The target was a bacterial peptide-methionine (R)-S-oxide reductase.

Target sequence: MKIYRKPSDEVLVKMLDEISYRVTQCNAEEKPFSSIHNRNYNEGIYVDIVTKEPLFSSRCKLFTNCGWPSFSATISDDAVREFTHNICGFKFVEVRSKFGNSHLGHLFNDGPKEAGGMRYCINGAALKFVAKEDLVKEGYGEYLSFFH

Starting minibinder sequence: EDLEEEVEEIVEEMEEYARENPSAYARALLRQARRLLRVMRRARAEERELDASGDESPEGRRRRFLLRLLKRYIFQQMEHMLDQLREEAERRRR

Folding the sequences together gives this model.
Amino acid sequence: MKIYRKPSDEVLVKMLDEISYRVTQCNAEEKPFSSIHNRNYNEGIYVDIVTKEPLFSSRCKLFTNCGWPSFSATISDDAVREFTHNICGFKFVEVRSKFGNSHLGHLFNDGPKEAGGMRYCINGAALKFVAKEDLVKEGYGEYLSFFH
Amino acid sequence: EDLEEEVEEIVEEMEEYARENPSAYARALLRQARRLLRVMRRARAEERELDASGDESPEGRRRRFLLRLLKRYIFQQMEHMLDQLREEAERRRR
Repeated sequence: MKIYRKPSDEVLVKMLDEISYRVTQCNAEEKPFSSIHNRNYNEGIYVDIVTKEPLFSSRCKLFTNCGWPSFSATISDDAVREFTHNICGFKFVEVRSKFGNSHLGHLFNDGPKEAGGMRYCINGAALKFVAKEDLVKEGYGEYLSFFH
Repeated sequence: EDLEEEVEEIVEEMEEYARENPSAYARALLRQARRLLRVMRRARAEERELDASGDESPEGRRRRFLLRLLKRYIFQQMEHMLDQLREEAERRRR
């Protein structure tokens, strides 16, 4: 099992642009329709911009006009951590990356039934895209089988 | 930043759509959106109480964190619901 290590905050401040830092480290949400990933139709995977750990596959991408990149499932069963919060008598689920503990977004149960009924609504500022053609050379060869 | 105001605008837009494209689906989505707006308003009211109290305890900070996170969750859900309503209206027009 591959392990991903989170860089120090000093490194992150230099490595990430402002919106990516605020989203992943400070629980901000990007403005709707602002991510380049919203209209990315290319085959590949999405990794945590902080640790580069794999999070989502383009095979599970949902193309909605709700304003944020959305997915029906994670790239593997344990790719993310789900945190159920309860406040004001309302229960909701936050999603964070397993190793980086980056705030990614939220989980909703209003996804397509044929795909399992779930919708991961994710800030694109937390993601980096790795195209199918680059998977092997960037160390993600095990995910090439998603794409024939 | 003023997510309550943004969510109120979404509800108003959904009301306009439901008026122009009446359906059981649109009515159900609008009822859900109005419920979420009430939760958003409660969250803002609790934030105001925390601000007025000056509570800087660990418990107060955690509560403020959760209230902020809830408001952002509601905003994301409302944007998705508005999109669903617009898609349904387009499908019916065909």

All structures and binding effects described here were computed, and none was tested experimentally.

The starting binder served as the reference for the first variant, p.Glu46Asn + p.Leu66Met. Glu46, in binder helix 2, lay against the target's Cys88, while Leu66, in helix 3, rested on the target's His85 and Ile87. The predicted effect was negative, so the reference stayed. Both new side chains kept the same partners, and the contacts offered no clear explanation.

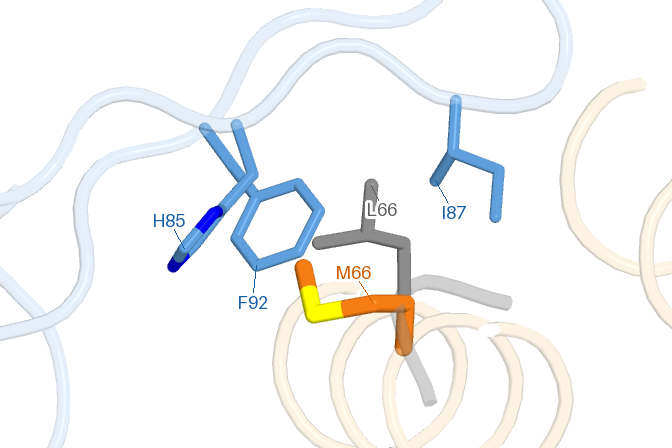
The p.Leu66Met substitution beside target His85, Ile87 and Phe92, with the old side chain in gray, the new one in orange and target residues in blue. These views use one predicted model apiece and draw its polar contacts as dashes; the text goes by what most predictions agree on, which may be fewer bonds.

Next came p.Phe65Leu + p.Leu70Met, both in helix 3. Phe65 had touched the target's Asn27, and Leu70 had nestled among target Ile87, Cys88, Phe90 and Phe92. This variant scored far below the reference, and no reliable binding mode emerged. The largely hydrophobic patch may have needed leucine's branched shape, although losing the ring at position 65 could also have been responsible.

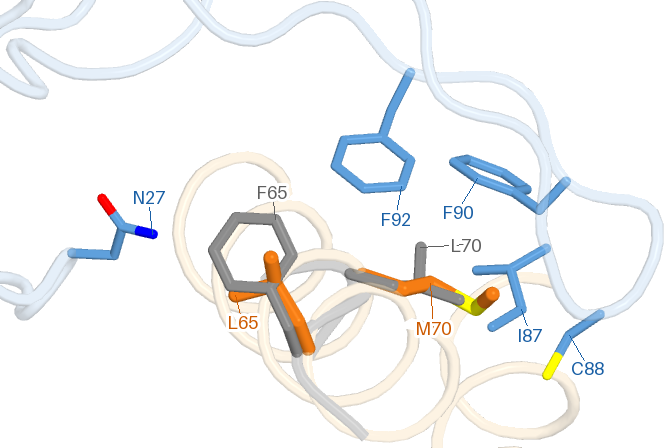
The p.Phe65Leu and p.Leu70Met substitutions, overlaid on the reference pose with target Asn27, Ile87, Cys88, Phe90 and Phe92.

In p.Gln76Phe + p.Gln77Ile, neighboring helix 3 glutamines became hydrophobic. Gln76 had contacted target Trp68, Phe108 and Cys121 and hydrogen-bonded to His106, while Gln77 leaned on Phe108. The pair was predicted to be strongly deleterious. The binder shifted, leaving Phe76 against target Cys66 and Ile77 without a stable partner. Added hydrophobicity apparently could not make up for the original fit.

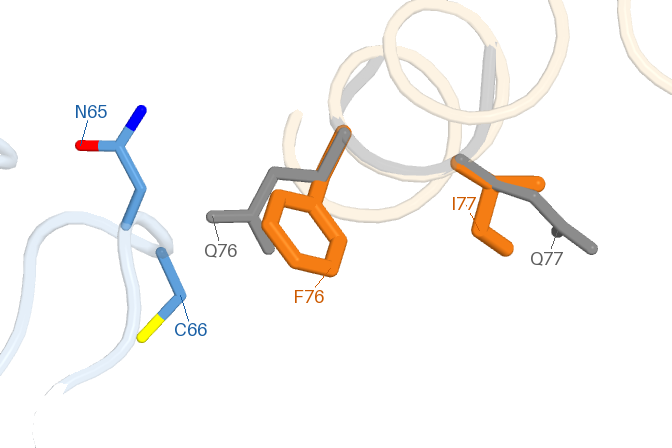
The p.Gln76Phe and p.Gln77Ile substitutions near target Asn65 and Cys66, with the old binder overlaid on the variant's pose.

The variant p.Arg68Tyr + p.Leu70Lys replaced an arginine that only grazed target Cys26, along with the leucine in the target's Ile87/Phe90/Phe92 patch. It was expected to reduce affinity sharply. The binder could not be placed with confidence. Burying a lysine charge among nonpolar side chains was the likelier problem, though Tyr68 was not examined separately.

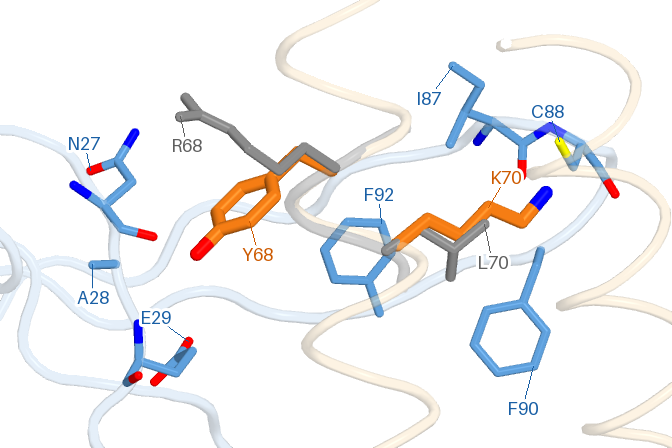
The p.Arg68Tyr and p.Leu70Lys substitutions, overlaid on the reference pose with target residues including Asn27, Glu29, Ile87, Phe90 and Phe92.

With p.Leu66Tyr + p.Glu87Lys, the binder exchanged the leucine on target His85 and Ile87 and a helix 3 glutamate that had no consistent partner. The prediction was neutral, and neither substitution was kept. Tyr66 hydrogen-bonded to target His85 and His106 and reached Phe92, while Lys87 stayed unengaged. However, the pose moved and binder Arg72 left target Ala28 and Glu29, so gains and losses may have canceled.

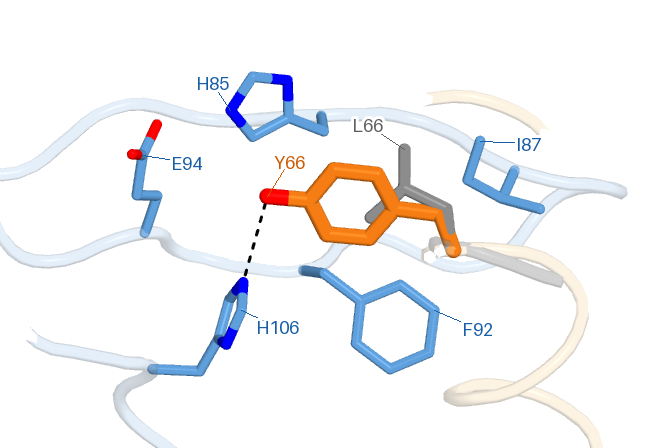
The p.Leu66Tyr substitution with target His85, Ile87, Phe92, Glu94 and His106, the old binder overlaid on the variant's pose.

The pair p.Leu36Asp + p.Phe65Tyr altered a helix 2 contact with target Phe90 and the ring beside target Asn27. It scored below the reference. In a shifted pose, Tyr65 met target Glu29, His103 and His106, hydrogen-bonding to His103, but both Asp36 and binder Val39 lost Phe90. A carboxylate was probably a poor replacement for nonpolar cover over that ring.

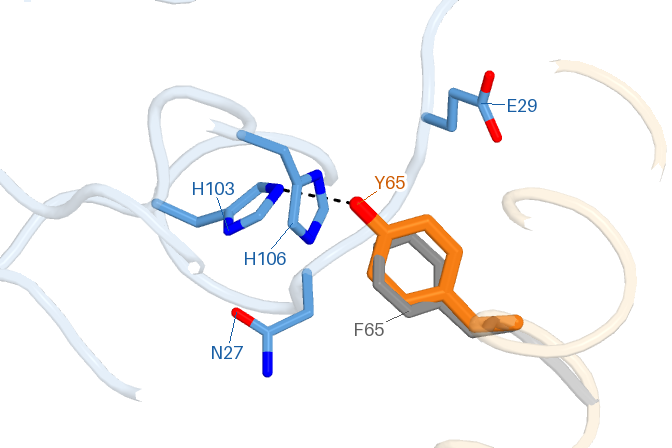
The p.Phe65Tyr substitution with target Asn27, Glu29, His103 and His106, the old binder overlaid on the variant's pose.

Then p.Val39Thr + p.Tyr73Asp changed the helix 2 valine on target Phe90 and the helix 3 tyrosine spanning target Phe90, Phe92, His106 and Phe108. The predicted effect was negative. The binder repositioned, with Thr39 merely brushing the target and Asp73 making no lasting contact. A short, charged side chain plausibly suited this aromatic surface badly, and the more polar threonine may have contributed.

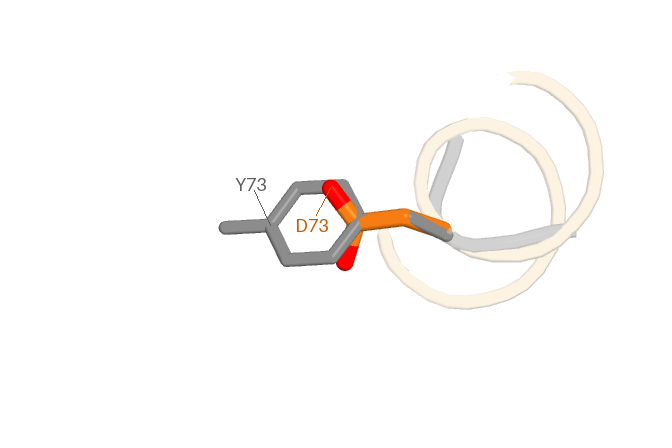
The p.Tyr73Asp substitution, with the old binder overlaid on the variant's pose and no target residue near enough to draw.

In p.Tyr73Leu + p.Gln76Val, aliphatic residues replaced that same tyrosine and the glutamine lying against target Trp68, His106, Phe108 and Cys121. This was predicted to be highly deleterious. Modeling gave no dependable pose. Valine may have been too short for the Gln76 site, and its beta-branching tends to disfavor helices, but the contribution of Leu73 could not be separated.

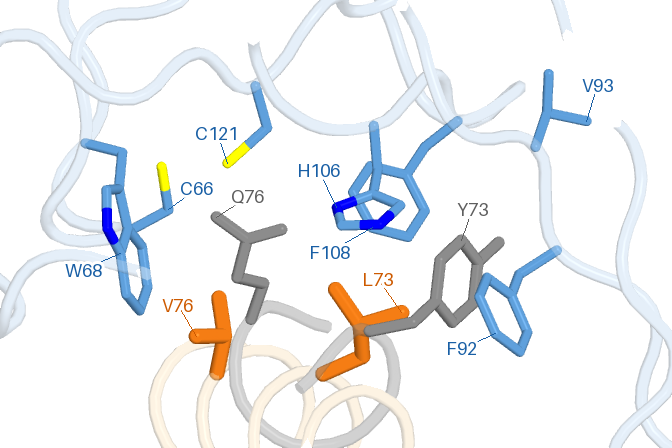
The p.Tyr73Leu and p.Gln76Val substitutions with target residues including Trp68, Phe92, His106, Phe108 and Cys121.

The substitutions p.Leu36Ile + p.Leu66Asn affected the leucines on target Phe90 and on target His85 and Ile87, respectively. The variant fell far below the reference in the predictions, with no trustworthy placement on the target. Small, polar asparagine presumably covered Ile87 poorly, although even the conservative isoleucine could have disturbed helix 2.

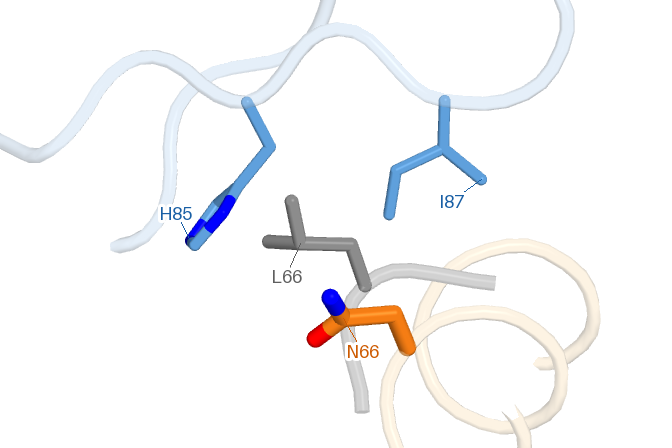
The p.Leu66Asn substitution beside target His85 and Ile87.

Farther along helix 3, p.Glu79Met + p.His80Tyr replaced a glutamate resting on target Trp68 and a histidine touching target Arg119. The variant was expected to enhance affinity greatly and became the new reference. Met79 spread across target Pro32, Phe33 and Trp68. Tyr80 contacted target Thr64, Cys66, Asp110 and Arg119 and hydrogen-bonded to the Asp110 backbone. A flexible nonpolar chain and a larger ring seemed to fill underused surface, though their separate shares were unknown.

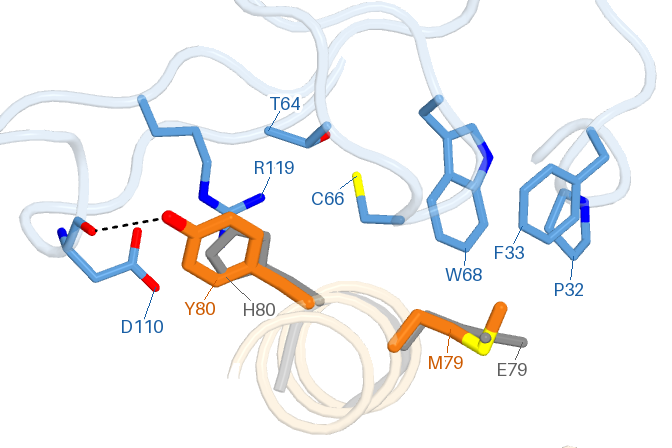
The p.Glu79Met and p.His80Tyr substitutions with target Pro32, Phe33, Thr64, Cys66, Trp68, Asp110 and Arg119.

On that background, p.Arg42Trp + p.Tyr80Arg exchanged the new tyrosine and a helix 2 arginine that lay against target Cys88 and hydrogen-bonded to its backbone. The predicted effect was strongly negative. Arg80 lost target Thr64 and Asp110 and brought its positive charge close to target Arg119, suggesting repulsion. Trp42 touched target Ile87, Cys88 and Phe90, but binder Leu70 lost Ile87 and Cys88, perhaps crowded out by the indole.

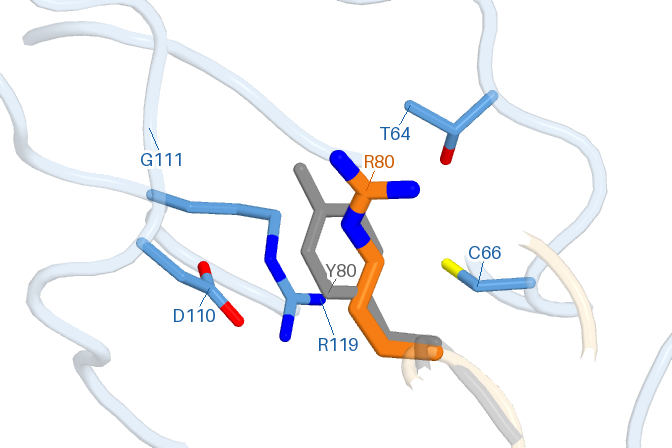
The p.Tyr80Arg substitution with target Thr64, Cys66, Asp110, Gly111 and Arg119.

The variant p.Gln77Lys + p.Asp83Ala changed the glutamine on target Phe108 and a helix 3 aspartate hydrogen-bonded to the backbone of target Asn65. It was predicted to be beneficial and took over as the reference, with Met79 and Tyr80 retained. Lys77 stayed on Phe108 and added a salt bridge to target Asp110, whereas Ala83 hardly reached the target. The charge pairing was a plausible cause, though helix-favoring alanine may also have helped.

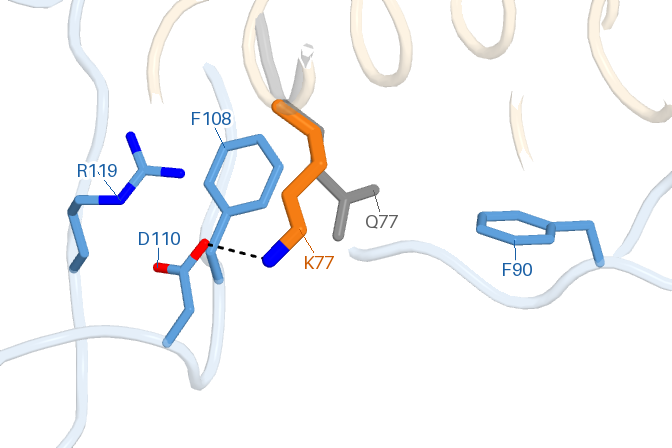
The p.Gln77Lys substitution with target Phe90, Phe108, Asp110 and Arg119.

Next, p.Gln76Trp + p.Tyr80Phe enlarged the residue on target Trp68, Phe108 and Cys121 and removed the hydroxyl from the ring bonded to target Asp110. It scored level with the reference, which was retained. Trp76 hydrogen-bonded to target Glu29 and reached His106, Ile122 and Asn123, but left Phe108. Phe80 kept the tyrosine's packing without its hydrogen bond. The ring may have mattered more than the hydroxyl, unless Trp76 masked a loss.

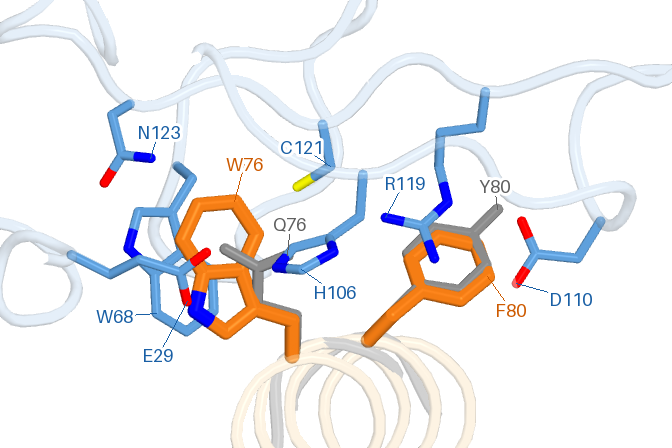
The p.Gln76Trp and p.Tyr80Phe substitutions with target residues including Glu29, Trp68, His106, Asp110, Arg119 and Cys121.

In p.Leu69Met + p.Gln76Lys, that glutamine changed together with a helix 3 leucine touching target Phe92, Glu94 and His106. The pair was predicted to be neutral and was not adopted. Lys76 kept the glutamine's packing and added a salt bridge to target Glu29 and a hydrogen bond to His106. Meanwhile, Met69 lost His106 and binder Arg72 lost target Ala28. Those losses, or the cost of desolvating lysine, may have offset the new bonds.

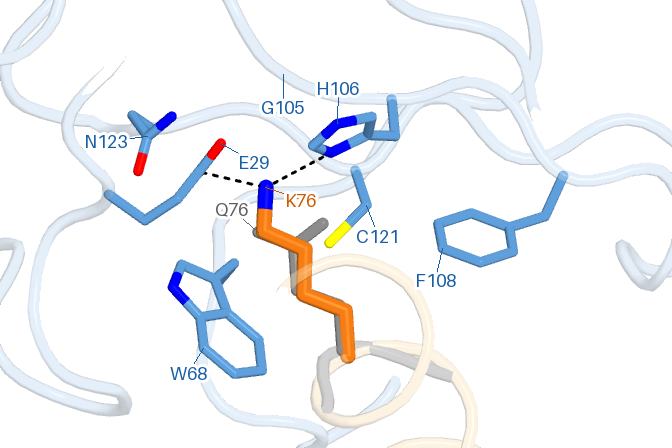
The p.Gln76Lys substitution with target residues including Glu29, Trp68, His106, Phe108 and Cys121.

The pair p.Asn21Tyr + p.Arg35Glu involved a binder loop position and a helix 2 position, neither in regular contact with the target. No real change in affinity was expected, and the reference stood. The replacements also stayed clear of the target, which probably explained why even a charge reversal mattered little.

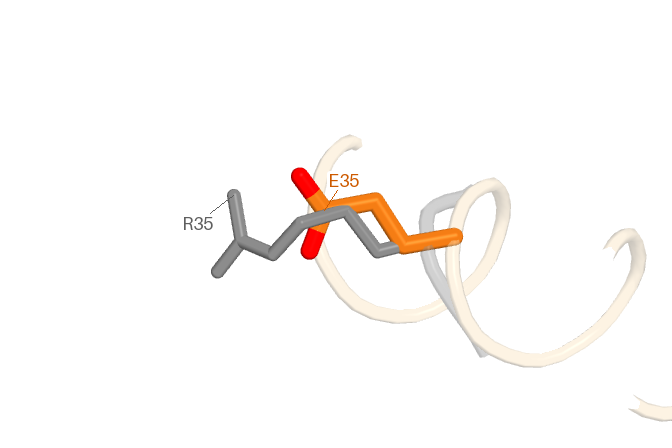
The p.Arg35Glu substitution, with no target residue near enough to draw.

With p.Leu66Met + p.Tyr73Asn, the leucine on target His85 and Ile87 changed alongside the tyrosine on target Phe90, Phe92, His106 and Phe108. The variant scored about even with the reference and was not kept. Met66 preserved its partners. Asn73 gave up Phe90 but held the others and hydrogen-bonded to His106, perhaps compensating for its size. A ring at position 73 thus appeared dispensable, at least on this improved background.

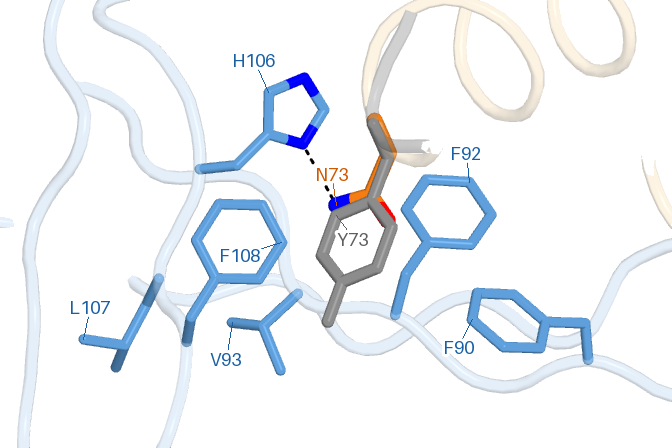
The p.Tyr73Asn substitution with target Phe90, Phe92, Val93, His106, Leu107 and Phe108.

The variant p.Tyr73Phe + p.Met79Arg altered the same tyrosine and the methionine covering target Pro32, Phe33 and Trp68. Its predicted effect was neutral, leaving the reference unchanged. Phe73 matched the tyrosine's contacts, suggesting that the hydroxyl added little. Arg79 lost Pro32 but lay along target Phe33, Cys66 and Trp68 and hydrogen-bonded to the Cys66 backbone, its long chain apparently standing in for methionine.

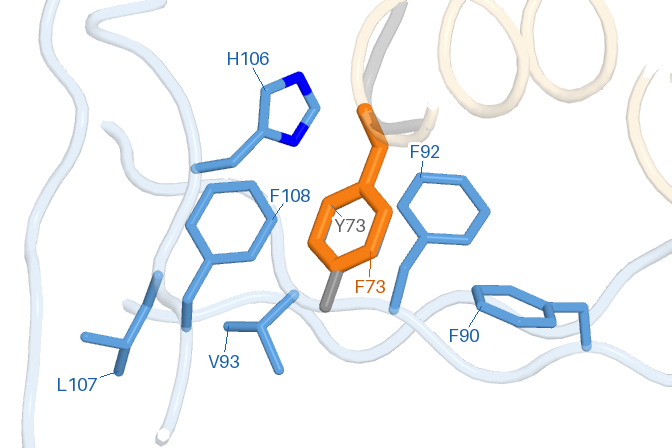
The p.Tyr73Phe substitution with target Phe90, Phe92, Val93, His106, Leu107 and Phe108.

The best design overall therefore carried p.Gln77Lys + p.Glu79Met + p.His80Tyr + p.Asp83Ala. It scored far above the starting binder, with a confidently modeled interface.

Final sequence: EDLEEEVEEIVEEMEEYARENPSAYARALLRQARRLLRVMRRARAEERELDASGDESPEGRRRRFLLRLLKRYIFQKMMYMLAQLREEAERRRR

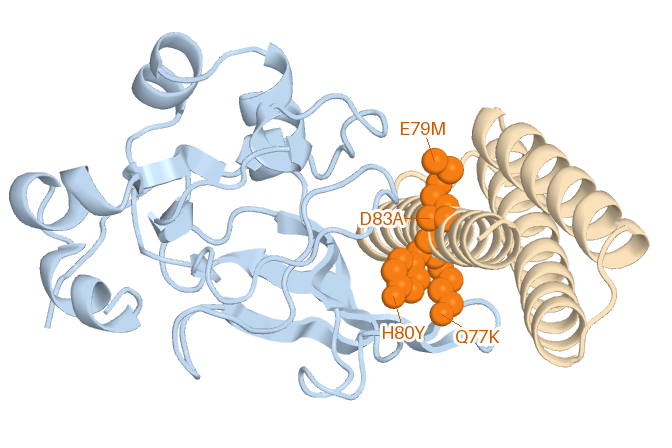
The final complex, with the target in pale blue, the binder in pale orange and side chains differing from the start as orange spheres.

Taken together, the predictions favored an interface carried by binder helix 3, with Leu36 and Val39 of helix 2 providing nonpolar cover for target Phe90. On the target's strand residues, they favored leucine at binder position 70 against Ile87, Phe90 and Phe92, and a sizable residue at 66, where leucine, methionine and tyrosine each appeared in tolerated designs. Position 73 accepted tyrosine, phenylalanine or asparagine beside target His106 and Phe108. Position 76 accepted glutamine, lysine or tryptophan, all long enough to reach target Trp68 and Cys121 and able to donate a hydrogen bond.

The predicted gains came at the target's loops. These favored a long side chain at binder position 79 over Phe33 and Trp68, an aromatic ring at 80 between Cys66 and Arg119, and lysine at 77 beside Asp110, which arrived together with alanine at 83. The predictions argued against charges at binder positions 36, 70 and 73, short residues at 66 and 76, arginine at 80 facing target Arg119, and the replacements tried for binder Phe65 and Arg42. Because every substitution came paired with another, these preferences remained inferences.